# Mutations in a nanobody designed against a Listeriaceae regulator

The target is a putative transcriptional regulator from Listeriaceae, possibly a single domain of it.

Target sequence: MQKRKIDFSCGADVTSSVIGGKWKLQILFRLMDKTIRFNEFRRLIPEITQRMLTLQLRELEEDGIVHREIYHQIPPKVEYSLTDLGESLIPLVRAMCDWGDINKNTIINNRTITKHTKEPSQL

The binder is a 120-residue nanobody (VHH), numbered sequentially along its chain.

Starting sequence: DVQLVESGGGLVQAGGSLGLSCAASGTITNVLFVGWYRQAPGKQREMVATSFRRGLIIYADSAKGRFTISRDNAKNTVYLQMNSLKPEDTAVYYCNYLRKVAPFTFPEYWGQGTQVTVSS

Backbone model:
């Protein structure tokens, strides 16, 4: 397990560290309305590997965003839910979705134009 | 879909109190948060109080200690008790619900607003 950054230059740097990467937003989206078992995440996000899911959930737990609860039964049940700090991210995640929805076509169009014109002249 | 109706606004003297309510029509499921926003003339709409599904409550600094958000889930109603009102609290107050209906779909609902006027 590599050491995680604690020297931040600004608030955006903190936020990017907490929710950045490929999988954490997808995990957070599923936790917003319910508690989820580990196996259910694998079904909801089928492209994530078990190793990657474990890592992502551990980091979210270490950051205080996700709570892991172990029920002592046979077989053992492990569930994940948002903490208070995790719930406080909901308005931010909603704002990210709103911006994305509004600007999706603009971003797609810009990337399509860049692909047509960029390589011969810029490099 | 869902309609939100605010009530309880009006004219009140500085130092007075008002209780706002917001009733939601129809059946509402998977509500992530409910809240109160306000918009004074010539200003941007600002958050006043937000109540999250699991019980977290966040207040704007201007509201802390004076305003209390609460909710009655059986009646699909959210309340804002406003005490120690100041002229700067004069605004149209809106209630706001955020739902989750799909993994990436978060419909937001707003009421029509209720006017609160605080005279000095």
């Amino acid at each position: 397990m590599q050491k995680r950054k604690i020297d931040f230059s600004c608030g955006a740097d903190v936020t990017s560290s907490v929710i950045g990467g490929k999988w954490k937003l997808q995990i957070l989206f599923r936790l917003m309305d319910k508690t989820i078992r580990f196996n259910e995440f694998r079904r909801l996000i089928p492209e994530i590997t078990q190793r990657m899911l474990t890592l992502q959930l551990r980091e979210l737990e270490e950051d205080g965003i996700v709570h892991r609860e172990i029920y002592h039964q046979i077989p053992p049940k492990v569930e994940y839910s948002l903490t208070d700090l995790g719930e406080s991210l909901i308005p931010l995640v909603r704002a990210m979705c709103d911006w994305g929805d509004i600007n999706k076509n603009t971003i797609i169009n810009n990337r399509t134009i860049t692909k047509h014109t960029k390589e011969p002249s810029q490099l | 879909d869902v309609q939100l109706v605010e009530s309880g606004g009006g004219l009140v003297q500085a130092g007075g109190s008002l209780g706002l309510s917001c009733a939601a029509s129809g059946t509402i499921t998977n509500v992530l948060f409910v809240g109160w926003y306000r918009q004074a003339p010539g200003k941007q709409r600002e958050m006043v109080a937000t109540s999250f599904r699991r019980g977290l409550i966040i207040y704007a600094d201007s509201a802390k200690g004076r305003f209390t958000i609460s909710r009655d889930n059986a009646k699909n109603t959210v309340y804002l008790q406003m005490n120690s009102l100041k002229p700067e609290d004069t605004a149209v107050y809106y209630c706001n619900y955020l739902r989750k209906v799909a993994p990436f779909t978060f419909p937001e609902y707003w009421g029509q607003g209720t006017q609160v006027t605080v005279s000095s």

The site on the target combines the helical residues F29, M32 and D33 with a stretch from L82 to R94, which runs through a strand and a loop into another helix. It mixes nonpolar patches with acidic side chains (D33, D84, E87) and the basic R94.

All structures and outcomes here are computed, and none comes from an assay. Every mutation is in the binder, and each design is compared with its parent, the best design up to that point.

## F106D

In CDR3 of the starting binder, F106 rests against target F29, M32, R94 and C97. The predicted effect of F106D on binding is unfavorable, and the parent is retained. The variant cannot be placed on the target with confidence. Aspartate probably suits this largely nonpolar patch poorly, even with R94 nearby.

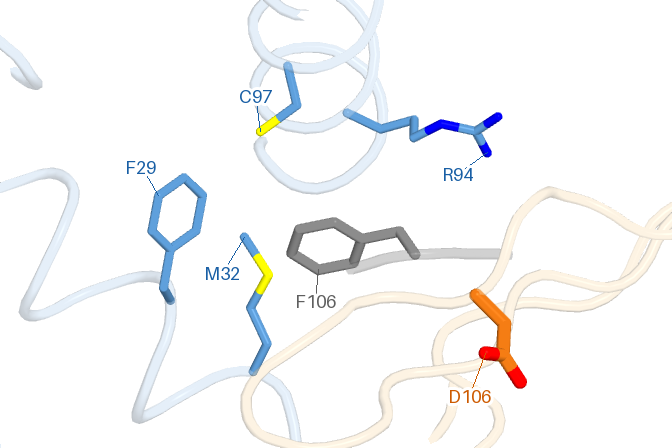
F106D laid onto the parent's pose near target F29, M32, R94 and C97, with the old side chain gray, the new one orange and target residues blue. Only one of the repeated predictions is pictured each time, with dashes for its possible hydrogen bonds; the text follows the consensus of the predictions, so the two can differ.

## L56E

L56, in CDR2, lies against target D84 and S88. L56E is predicted to make the binder hold much more tightly, and this design becomes the parent.

The pose shifts. E56 touches target D84 and hydrogen-bonds to it through its own backbone. Binder F33 gains contact with target S88, and binder F52 with D84 and S88, while binder L32 leaves target M32, D33 and I90. Glutamate is an unlikely partner for aspartate, so the gain may reflect the new pose more than the new side chain.

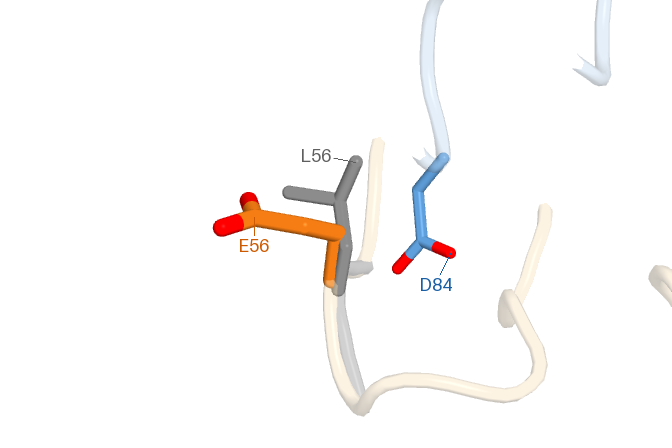
L56E beside target D84, with the old binder laid onto the new pose.

## F52Y

The CDR2 ring F52 now sits on target D84 and S88. For predicted binding, F52Y is strongly detrimental, and it is discarded. Tyrosine touches the same residues, so the contacts do not explain the loss. Its hydroxyl may be difficult to accommodate in a close-fitting spot.

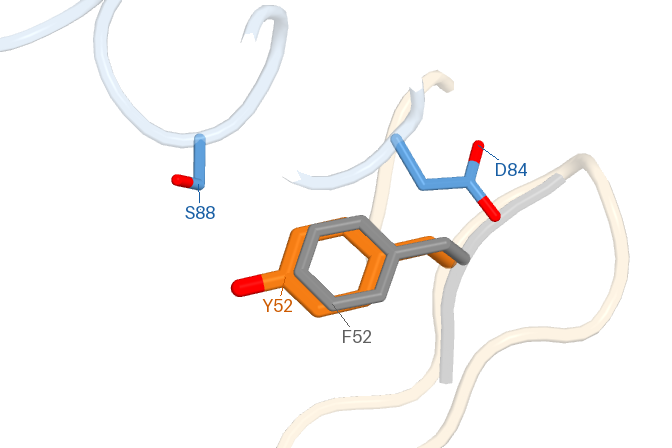
F52Y with target D84 and S88.

## R54W

R54, also in CDR2, forms salt bridges with target D84 and E87 and a hydrogen bond to the backbone of L82. Its own backbone bonds to D84. With R54W, the computed outcome is a steep decline, and the parent stands. No reliable pose emerges. Tryptophan is bulky and uncharged, and it presumably cannot replace arginine's polar network at this acidic patch.

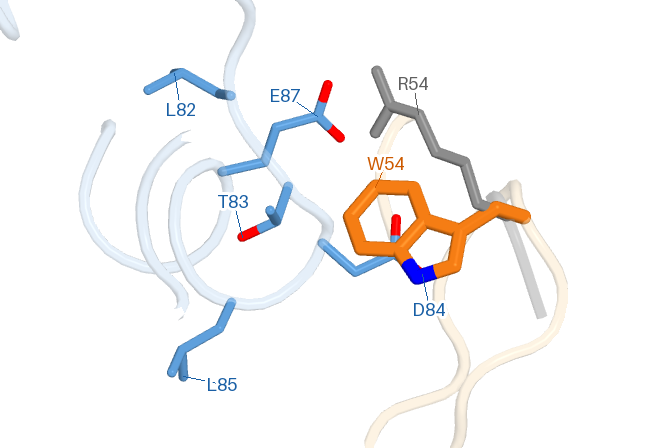
R54W laid onto the parent's pose near target L82, T83, D84, L85 and E87.

## L32R + T105I

Binder L32, in CDR1, only grazes target E87 and I90, and T105 in CDR3 has no stable contact. The prediction for L32R + T105I is favorable, and both mutations are carried forward.

R32 lies against target E87, while I105 still has no lasting partner. Binder R53 also gains contact with E87, and the backbone of binder F104 bonds to target D33. A positive charge beside E87 is a plausible cause, but neither mutation is tested alone.

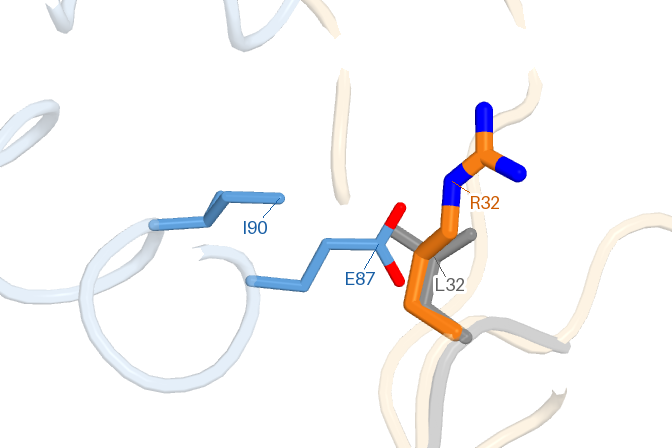
L32R with target E87 and I90.

## F106L

In this parent, F106 contacts target M32 and I90, and its backbone bonds to R94. F106L is expected to loosen binding and is not kept. Leucine preserves these contacts, although binder G55 loses a backbone hydrogen bond to target D84. Taken with F106D, the result suggests that this patch prefers a large nonpolar ring to a smaller side chain.

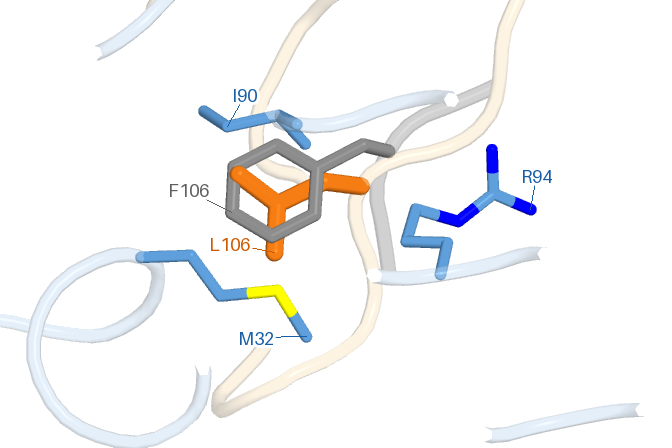
F106L with target M32, I90 and R94.

## E56L

E56 touches target D84 and bonds to it through the backbone, but also brings two negative charges together. For modelled binding, E56L is beneficial, and it defines the new parent.

Leucine keeps the backbone bond and packs against target D84 and L85, while binder R53 loses its packing on E87. Relief of repulsion and the added nonpolar contact probably account for the gain. This restores the starting residue, but in a changed pose and alongside R32 and I105, so the earlier benefit need not imply a lasting preference for glutamate.

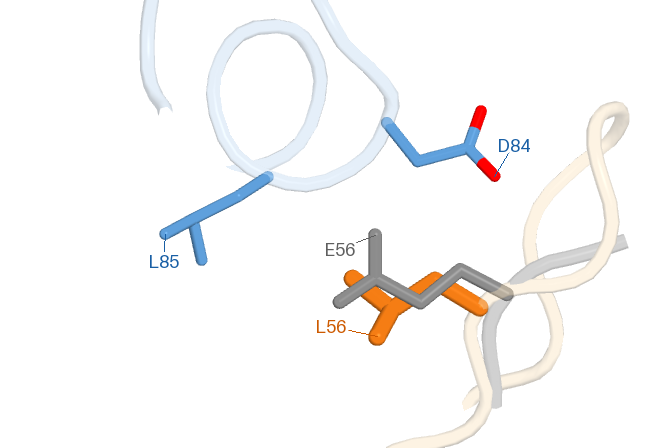
E56L with target D84 and L85.

## F104Y

F104, in CDR3, rests on target F29 and D33. F104Y brings essentially no change in predicted binding, so the parent remains. Tyrosine makes the same contacts, and its hydroxyl appears to be tolerated without contributing much.

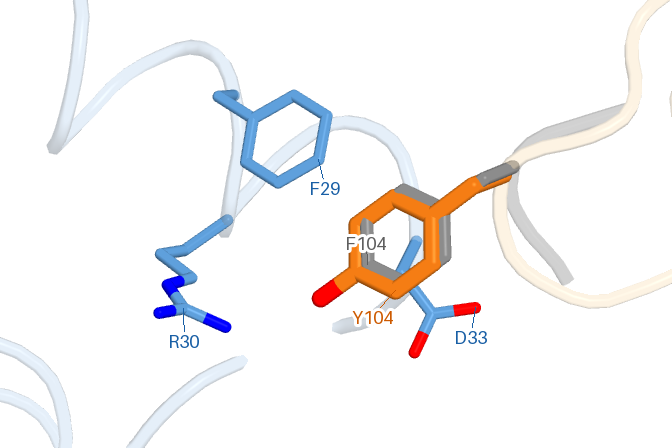
F104Y with target F29, R30 and D33.

## R32K + R54P

Binder R32 forms a salt bridge with target E87, and R54 engages target L82, D84 and E87. The computed effect of R32K + R54P is highly unfavorable, and neither is adopted.

The model finds no dependable pose. Lysine keeps the charge at position 32, whereas proline removes both the charge and the backbone NH at 54. R54P is the likelier cause, in line with R54W, but this design cannot separate the two.

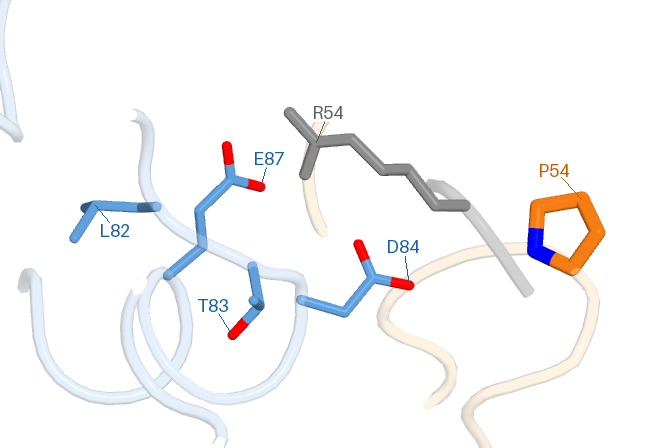
R54P laid onto the parent's pose near target L82, T83, D84 and E87.

## I105V + E108D

In CDR3, I105 has no persistent contact, and E108 only brushes target P91 and R94. With I105V + E108D, the binder is predicted to hold about as tightly as before, and the parent is kept.

V105 remains without a steady partner. D108 forms a salt bridge with target R94, while binder F33 loses contact with target S88. These changes may offset each other, or the new bridge may simply add little.

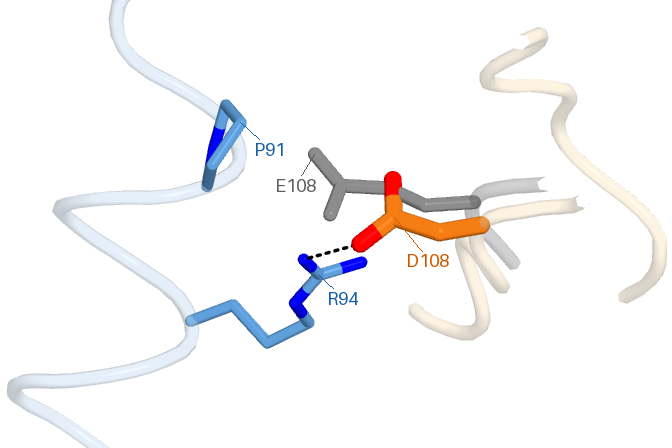
E108D with target P91 and R94.

## I58L

I58, in CDR2, makes only glancing contact with target L85. For predicted binding, I58L is neutral, and it is not carried forward. Leucine is equally distant from a firm contact, so this exchange of isomers probably alters little at the rim of the interface.

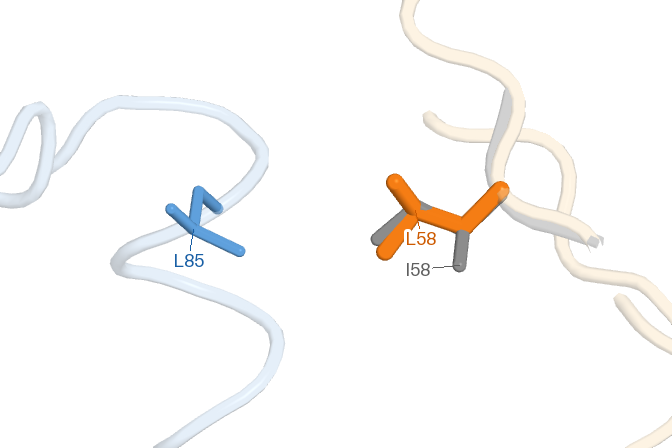
I58L with target L85.

## F52H

Binder F52 still lies on target D84 and S88. When F52H is introduced, modelled binding falls sharply, and the parent is retained.

Histidine touches D84 and hydrogen-bonds to its backbone, but no longer packs on S88. Tyrosine and histidine both add polar atoms to the ring, which suggests that the position favors the shape and nonpolar face of phenylalanine over an extra hydrogen bond.

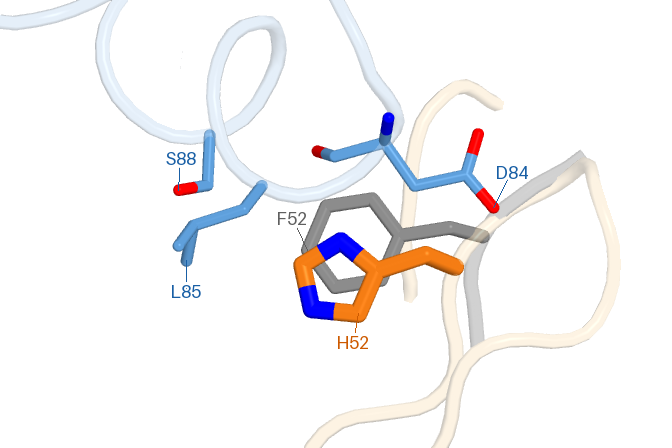
F52H with target D84, L85 and S88.

## F104L

The ring of binder F104 contacts target F29 and D33. The predicted effect of F104L is neutral, leaving the parent in place. Leucine keeps both contacts and adds target M32, while binder K100 loses its salt bridge with target D33. An aromatic ring appears unnecessary here.

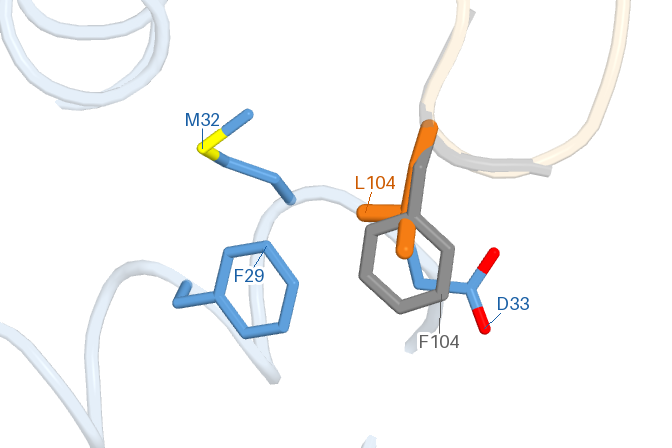
F104L with target F29, M32 and D33.

## F33L

Binder F33, in CDR1, spans target E87, S88 and P91. F33L is expected to weaken binding, and it is set aside. Leucine only skims E87 and S88 and loses P91. The smaller side chain probably cannot cover the helix surface as the flat ring does.

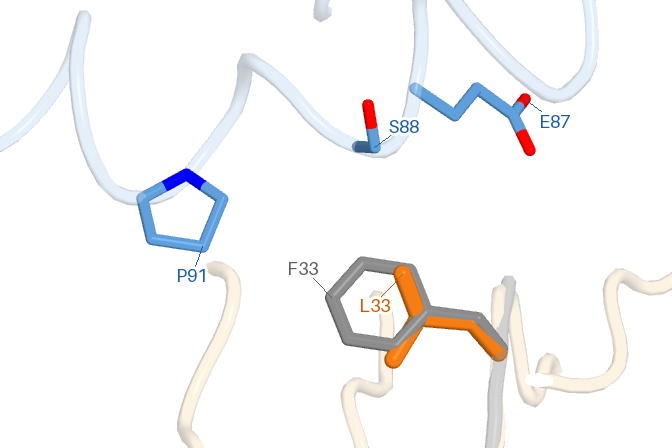
F33L with target E87, S88 and P91.

## F104Q

The parent's F104 sits against target F29 and D33. For computed binding, F104Q is neutral, and phenylalanine stays.

Glutamine keeps both contacts and forms hydrogen bonds with target D33, R94 and the backbone of F29. Binder F106 gains packing on target R94, while binder K100 loses its salt bridge with target D33. Aromatic, aliphatic and polar residues all fare similarly at 104, so the position seems permissive.

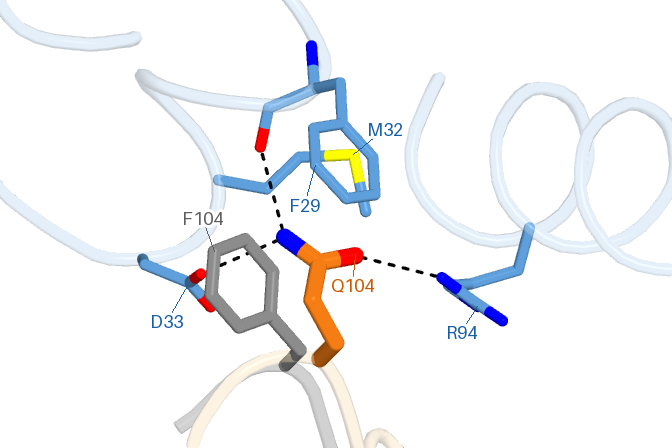
F104Q with target F29, M32, D33 and R94.

## R32E + P103Y

Binder R32 pairs with target E87, and P103 in CDR3 lightly touches target D33. R32E + P103Y leads to a large decline in predicted binding, and the parent is unchanged.

No pose is predicted with confidence. Glutamate at 32 would likely repel target E87, while replacing proline could reshape CDR3. Either or both may be responsible.

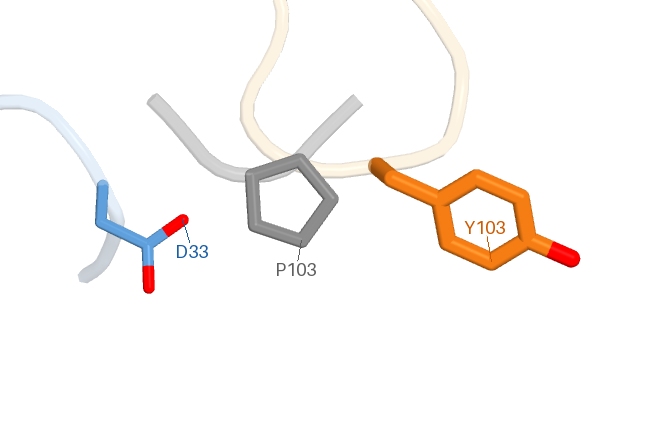
P103Y laid onto the parent's pose near target D33.

## The resulting design

The best design overall is the one obtained with E56L. Because position 56 returns to leucine, it differs from the start only by L32R + T105I. Its interface is modelled with confidence, and its predicted binding is far better than that of the starting binder.

Final sequence: DVQLVESGGGLVQAGGSLGLSCAASGTITNVRFVGWYRQAPGKQREMVATSFRRGLIIYADSAKGRFTISRDNAKNTVYLQMNSLKPEDTAVYYCNYLRKVAPFIFPEYWGQGTQVTVSS

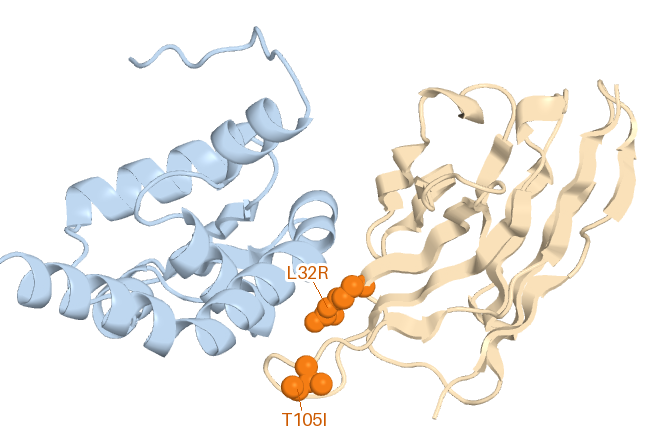
The final complex, with the target pale blue, the binder pale orange and side chains that differ from the start shown as orange spheres.

## What the predictions favor

The predictions favor positive charge facing target D84 and E87. Binder R54 bridges both and bonds to the backbone of target L82, and both designs that replace it lose a confident pose. Binder R32 and R53 also pair with E87, although the contribution of neither is isolated.

They also favor phenylalanine at three binder positions: 33 against target E87, S88 and P91; 52 against D84 and S88; and 106 against M32 and I90. In the final pose, leucine is preferred to glutamate at binder position 56, beside target D84 and L85. Binder position 104 accepts varied side chains, and conservative changes at 58, 105 and 108 make little difference.

The changes to avoid are smaller side chains at binder positions 33 and 106, polar rings at 52, loss of arginine at 54 and, probably, acidic residues facing target D84 or E87 in this pose. An added hydrogen bond or salt bridge does not by itself ensure better predicted binding.